Engineer: The target is a PRTRC system ThiF family protein from Burkholderiaceae.

Target sequence: MVKAPWKVVVVGTGGTGSAFLPSLARLHHAMIELGHPGGIECTVFDDDTVSETNVGRQGFYPSDVGQHKAILMVHRLNNLMGTRWKAEPRRVDSGVRLVADLVVGCVDTRRARHAIVQAAKRGRVRYYLDCGNETDRGQVILGELGKAR

Starting minibinder: RIRLKVRVQPVPAPFPDAAGDLVRQPVPVARIEDDDGYVVLIPLGSGDSDGLDLNPDGRIDFVLFPIDPDDDDVQSFRITVDADGNASAEEL

This is the structural model for those sequences.
């Protein structure tokens, strides 16, 4: 049964994470319209910052250099989609516990995936979804389908 | 042992049009239901080229598993959606 508000934590704002978050924000609004008034409550974890090499790519400006990607991305989504989602500009490590209905891991290494799963066990999480697989056949892509149905 | 039922469901979702106004368009969503009746909803795409295609045959897959702080031997599942929108769950 879909729970509203549905608590979702997304870890990683790289390629997969940046594609997933806008789709999740659209789902949030669709849930509200279908009678789930809390929609999705999302928190994004990533300690990565904007570098000079990111400017002109991924929608970053020179004034963004040194700022956290998670904060910028969440702020832009909140402004565009009217959400009140949160950013945690930190790495998920042994000092983190996660509380969510769903944790989405958009990270590239086994060590990073392990850290997220351990943080979920220290907290309270129902499901973990991995969309940052390093193998060509095992990677998860969330944000585009050729056809759904 | 946990069983998952998976299907793809279109969900009307807001998209900006050329004028910047929000219009509703169907977005495919993977609906995953467990034996307790709990539902996970995963948005699969907007129809734009924002996502990545992991498979050359147009299939999407991801790994999903429950978190149990007291159990290290949990089932994990590959959720696959093919190009026709058919969805399945396979235990890993």
């Amino acid at each position: 049964m879909v729970k509203a508000p549905w608590k979702v934590v997304v870890v990683g704002t790289g390629g997969t994470g940046s594609a997933f978050l806008p789709s999740l924000a659209r789902l949030h609004h669709a849930m509200i319209e279908l009678g789930h008034p809390g929609g999705i409550e999302c928190t994004v974890f990533d300690d990565d910052t904007v570098s000079e090499t990111n400017v002109g790519r991924q929608g970053f400006y020179p004034s963004d250099v040194g700022q956290h990607k998670a904060i910028l991305m969440v702020h832009r989504l909140n402004n565009l989609m009217g959400t009140r989602w949160k950013a945690e500009p930190r790495r998920v490590d042994s000092g983190v516990r996660l509380v969510a209905d769903l944790v989405v891991g958009c990270v590239d290494t086994r060590r990073a995936r392990h850290a997220i799963v351990q943080a979920a066990k220290r907290g309270r999480v129902r499901y973990y979804l991995d969309c940052g697989n390093e193998t060509d056949r095992g990677q998860v892509i969330l944000g585009e389908l050729g056809k759904a149905r | 042992r946990i069983r998952l039922k998976v299907r793809v469901q279109p969900v009307p979702a807001p998209f900006p049009d050329a004028a910047g106004d929000l219009v509703r368009q169907p977005v495919p969503v993977a609906r995953i239901e467990d034996d307790d009746g709990y539902v996970v909803l995963i948005p699969l795409g907007s129809g734009d080229s924002d996502g990545l295609d992991l498979n050359p045959d147009g299939r999407i897959d991801f790994v999903l598993f429950p978190i149990d702080p007291d159990d290290d031997d949990v089932q994990s599942f590959r959720i696959t959606v093919d190009a026709d929108g058919n969805a399945s769950a396979e235990e890993l």

Analyst: The structures and effects on binding discussed here are a model's predictions, plausible guesses rather than measurements.

Engineer: What does the binder mutation P69E do?

Analyst: It is predicted to be harmless. The loop proline only grazes the target's K121, and glutamate finds no lasting partner. The binder repositions and its D72 loses a salt bridge to K121, at no evident net cost. The starting design remains the incumbent.

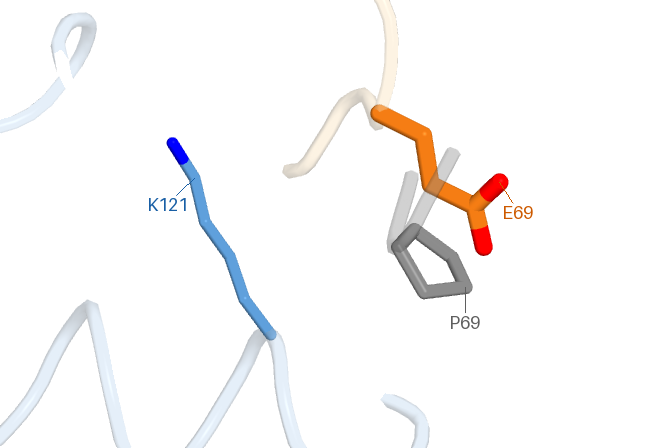
P69E near the target's K121, with the old side chain in gray, the new one in orange and target residues in blue. Only one of the repeated predictions is pictured each time, with dashes for its possible hydrogen bonds; only those that persist from model to model count as bonds in the text.

Engineer: How about I60M, in the binder's fourth strand?

Analyst: The predicted effect is neutral. Neither hydrophobic side chain keeps hold of the target, and the incumbent stays.

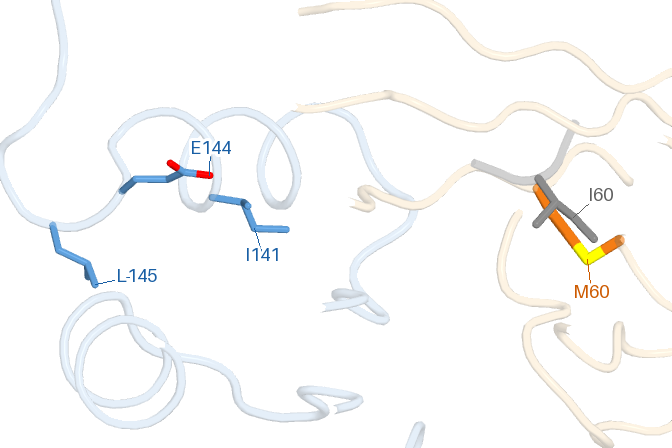
I60M with the target's I141, E144 and L145.

Engineer: What happens with L54P, in a binder loop?

Analyst: This is predicted to be helpful and becomes the incumbent. Neither leucine nor proline makes lasting contact with the target, but the binder settles differently, bringing its F65 and S76 against the target's L142. Proline restricts the backbone, so it may act indirectly by shaping the loop.

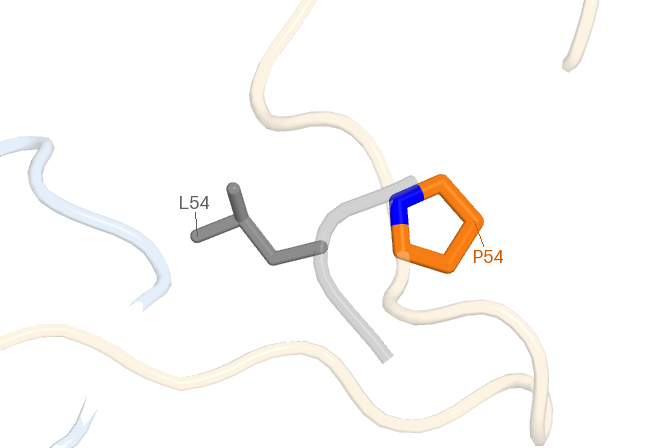
L54P, with the old binder laid onto the new pose and no target residue close enough to draw.

Engineer: With L54P in place, what about P66R in the fourth strand?

Analyst: The predicted effect is negative, so proline stays. It rests against the target's Y127. Arginine keeps that contact and adds a hydrogen bond, but brings its positive charge close to the target's R126, and repulsion may outweigh the gain. The binder's V40 and P43 also lose hydrophobic contacts with the target's L102 and L24, respectively.

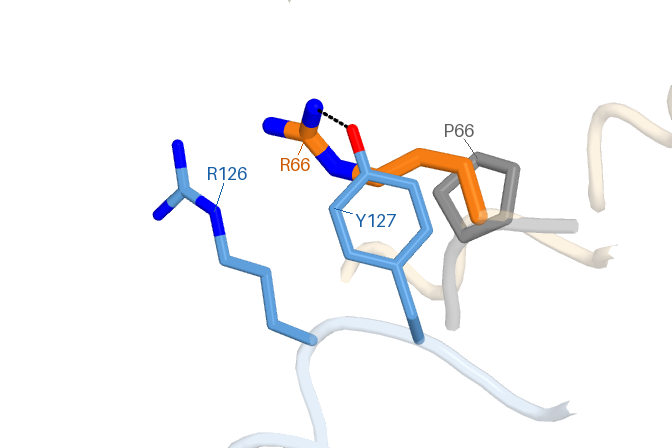
P66R with the target's R126 and Y127.

Engineer: And D61S, along the same strand?

Analyst: It is predicted to be harmless, without displacing the incumbent. Aspartate and serine both just brush the target's loop around G132 and N133, so the charge seems dispensable.

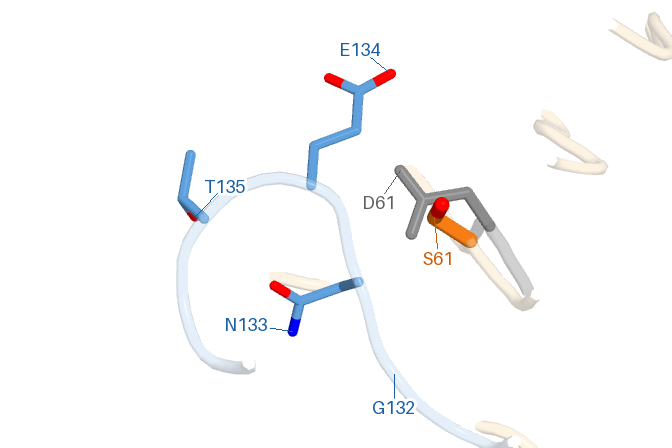
D61S with the target's G132, N133, E134 and T135.

Engineer: How does D34Q fare, in the binder's second strand?

Analyst: It is predicted to be very harmful and is dropped. Aspartate forms a salt bridge with the target's R126 and a hydrogen bond with its Y127. Glutamine hydrogen-bonds to both, but is longer and uncharged, which suggests that hydrogen bonding cannot replace the charge pair. The binder's F65 also loses touch with the target's V117.

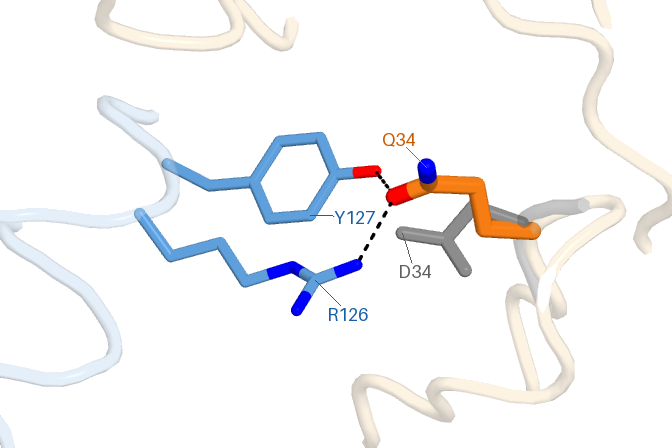
D34Q with the target's R126 and Y127.

Engineer: What about P14T and F15Y together, in the first strand?

Analyst: The predicted effect is positive, making this design the incumbent. P14 lies against the target's H29, whereas threonine makes a backbone hydrogen bond to the target's E33. F15 contacts the target's R26, and tyrosine keeps that while also reaching H29 and M81. The binder's V11 and A13 gain contact with the target's A30. A closer fit along this helix may explain the gain, though neither mutation can be credited alone.

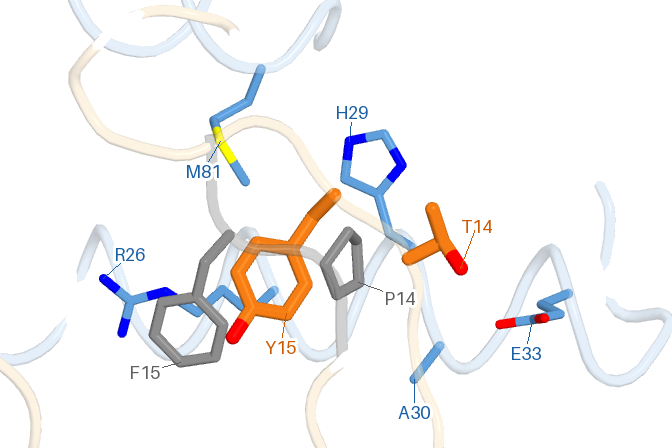
P14T and F15Y with the target's R26, H29, A30, E33 and M81.

Engineer: Carrying those forward, what do D34N and E91S do?

Analyst: The pair is predicted to be harmful, and the incumbent stands. Asparagine is about the size of aspartate, yet loses the salt bridge to the target's R126 and only skims Y127. The binder's Y38 also loses its hydrogen bond to the target's W6. Binder position 91 has no lasting target contact either way, so the missing charge at 34 is the likelier cause, although E91S could contribute.

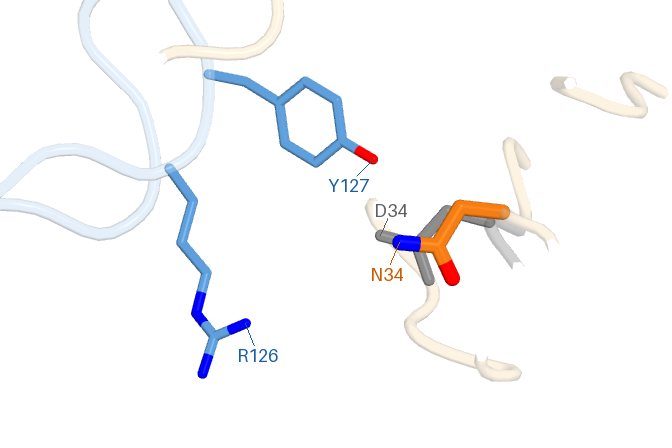
D34N with the target's R126 and Y127.

Engineer: What comes of R78K, in the fifth strand?

Analyst: The predicted effect is negligible, so arginine stays. The positive charge is preserved, and neither side chain engages the target consistently.

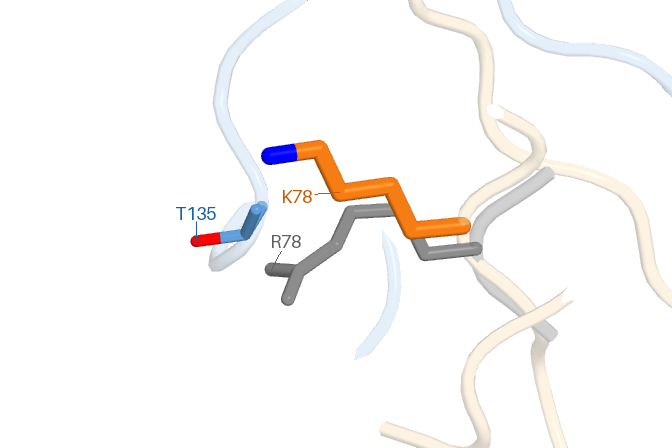
R78K with the target's T135.

Engineer: And Y15Q?

Analyst: Here the predicted effect is negative, and tyrosine is kept. Its ring spans the target's R26, H29 and M81, while glutamine retains only R26. The neighboring binder residue P16 also loses contact with the target's L80. A broad aromatic face seems to cover this patch better than a flexible amide.

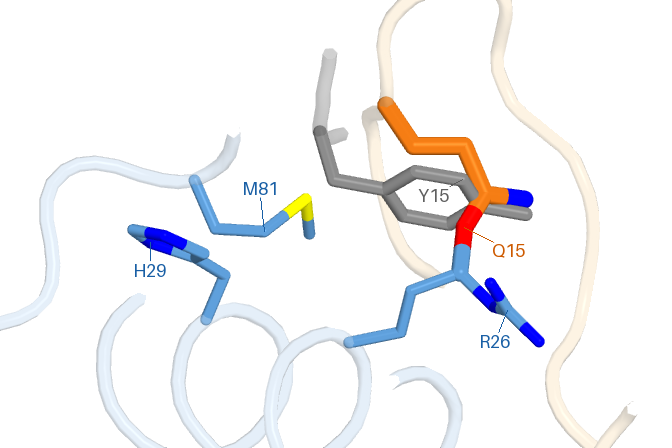
Y15Q with the target's R26, H29 and M81.

Engineer: What does D50E do, in a binder loop?

Analyst: It is predicted to be harmless but offers no advance on the incumbent. Both acids form a salt bridge with the target's R26, so the extra length is apparently accommodated.

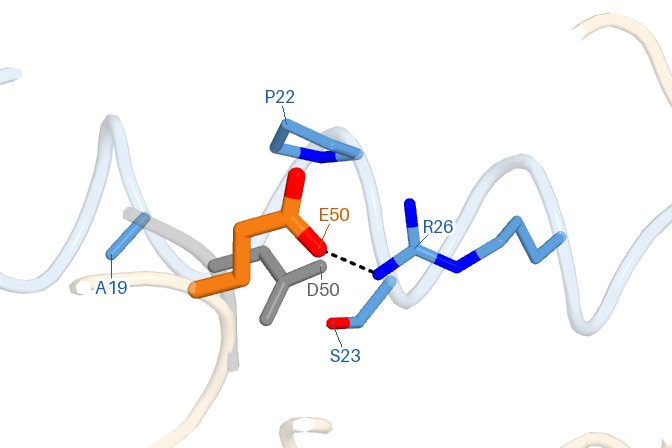
D50E with the target's A19, P22, S23 and R26.

Engineer: How do D34S and D61Q fare together?

Analyst: The predicted effect is strongly negative, and neither is kept. Serine at 34 hardly reaches the target's R126 and Y127, giving up the salt bridge and hydrogen bond. Glutamine at 61 stays in glancing contact near the target's N133, much like aspartate. The earlier designs point to position 34 as the likely cause, though this pair cannot isolate it.

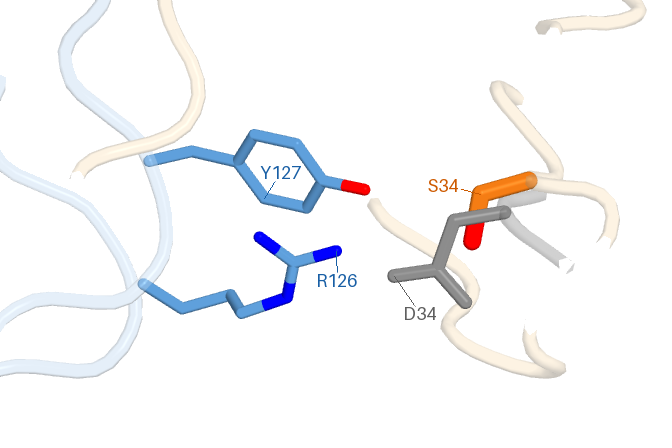
D34S with the target's R126 and Y127.

Engineer: What about L64Q with E91I?

Analyst: This design is predicted to be very harmful, leaving the incumbent in place. L64, in the binder's fourth strand, nestles against the target's Y127 and L129, while glutamine keeps only Y127. The binder shifts, and its V63 and F65 lose their backbone hydrogen bonds to the target's D130 and Y128, respectively. A polar group on this hydrophobic surface plausibly unsettles the strand pairing. Position 91 remains without a steady partner on the target, but an indirect effect of E91I is possible.

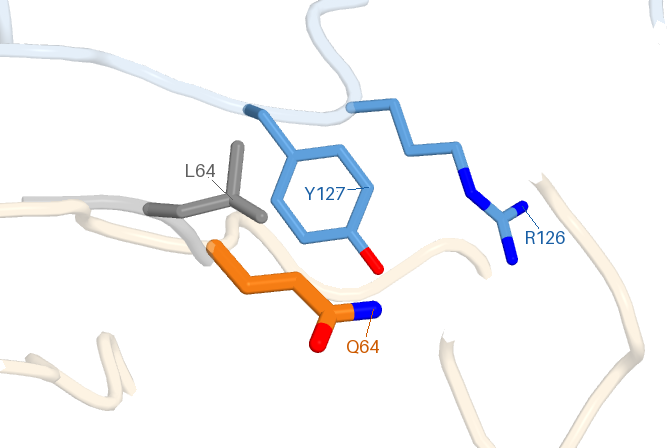
L64Q with the target's R126 and Y127, the old binder laid onto the new pose.

Engineer: What is the effect of D50P?

Analyst: The predicted effect is neutral, and the incumbent stays. Proline gives up the salt bridge to the target's R26 and merely brushes A19. That bridge appears to be optional, though the contacts do not show why.

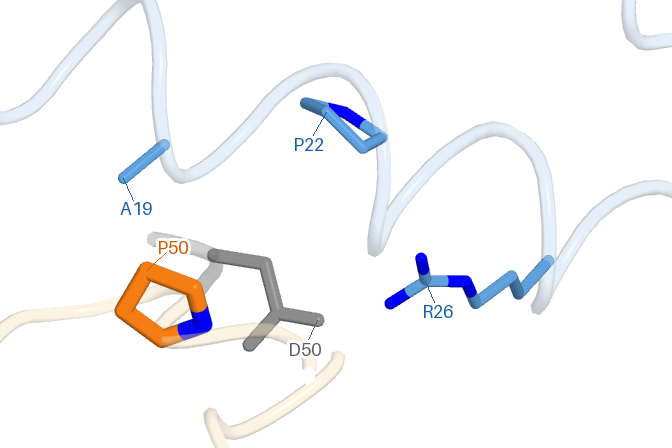
D50P with the target's A19, P22 and R26.

Engineer: And D61E?

Analyst: It is predicted to be harmless and is not adopted. Aspartate skims the target's G132 and N133, while glutamate makes a backbone hydrogen bond to the target's R137, with no evident benefit.

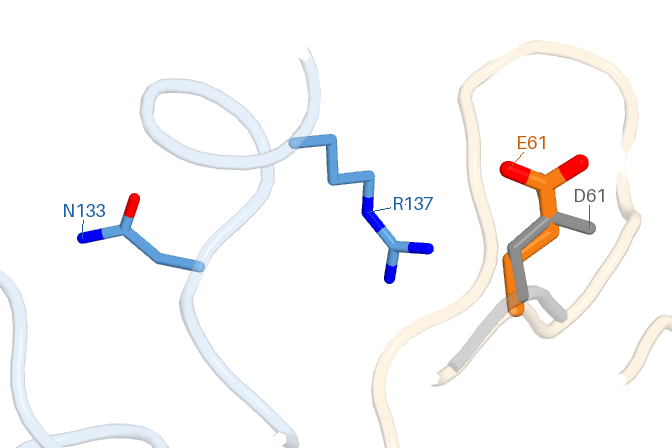
D61E with the target's N133 and R137.

Engineer: Which design is best overall?

Analyst: The incumbent carrying P14T, F15Y and L54P. It is predicted to be far better than the start, with a confidently modelled interface.

Final sequence: RIRLKVRVQPVPATYPDAAGDLVRQPVPVARIEDDDGYVVLIPLGSGDSDGLDPNPDGRIDFVLFPIDPDDDDVQSFRITVDADGNASAEEL

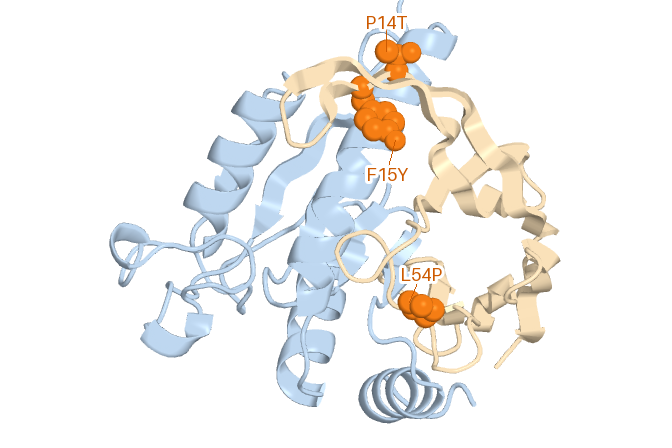
The final complex, with the target in pale blue, the binder in pale orange and side chains that differ from the start as orange spheres.

Engineer: What does this target want from a binder?

Analyst: The predictions favor a strand that pairs with the target's Y128 and D130 through the backbones of binder residues F65 and V63, with hydrophobic L64 against the target's Y127 and L129. Beside it, they favor aspartate at binder position 34 to meet the target's R126.

On the target's helices, they favor tyrosine at binder position 15, covering R26, H29 and M81, with threonine at 14 as its companion. Proline at 54 seems to help indirectly. The binder's V40, L41 and P43 supply further hydrophobic contacts in the model, though no mutation probes them. Binder positions 50, 60, 61, 69 and 78 tolerate the single mutations tried.

The predictions argue against neutralizing binder position 34, replacing the ring at 15 with an amide, placing a positive charge at 66 beside the target's R126, and probably making 64 polar.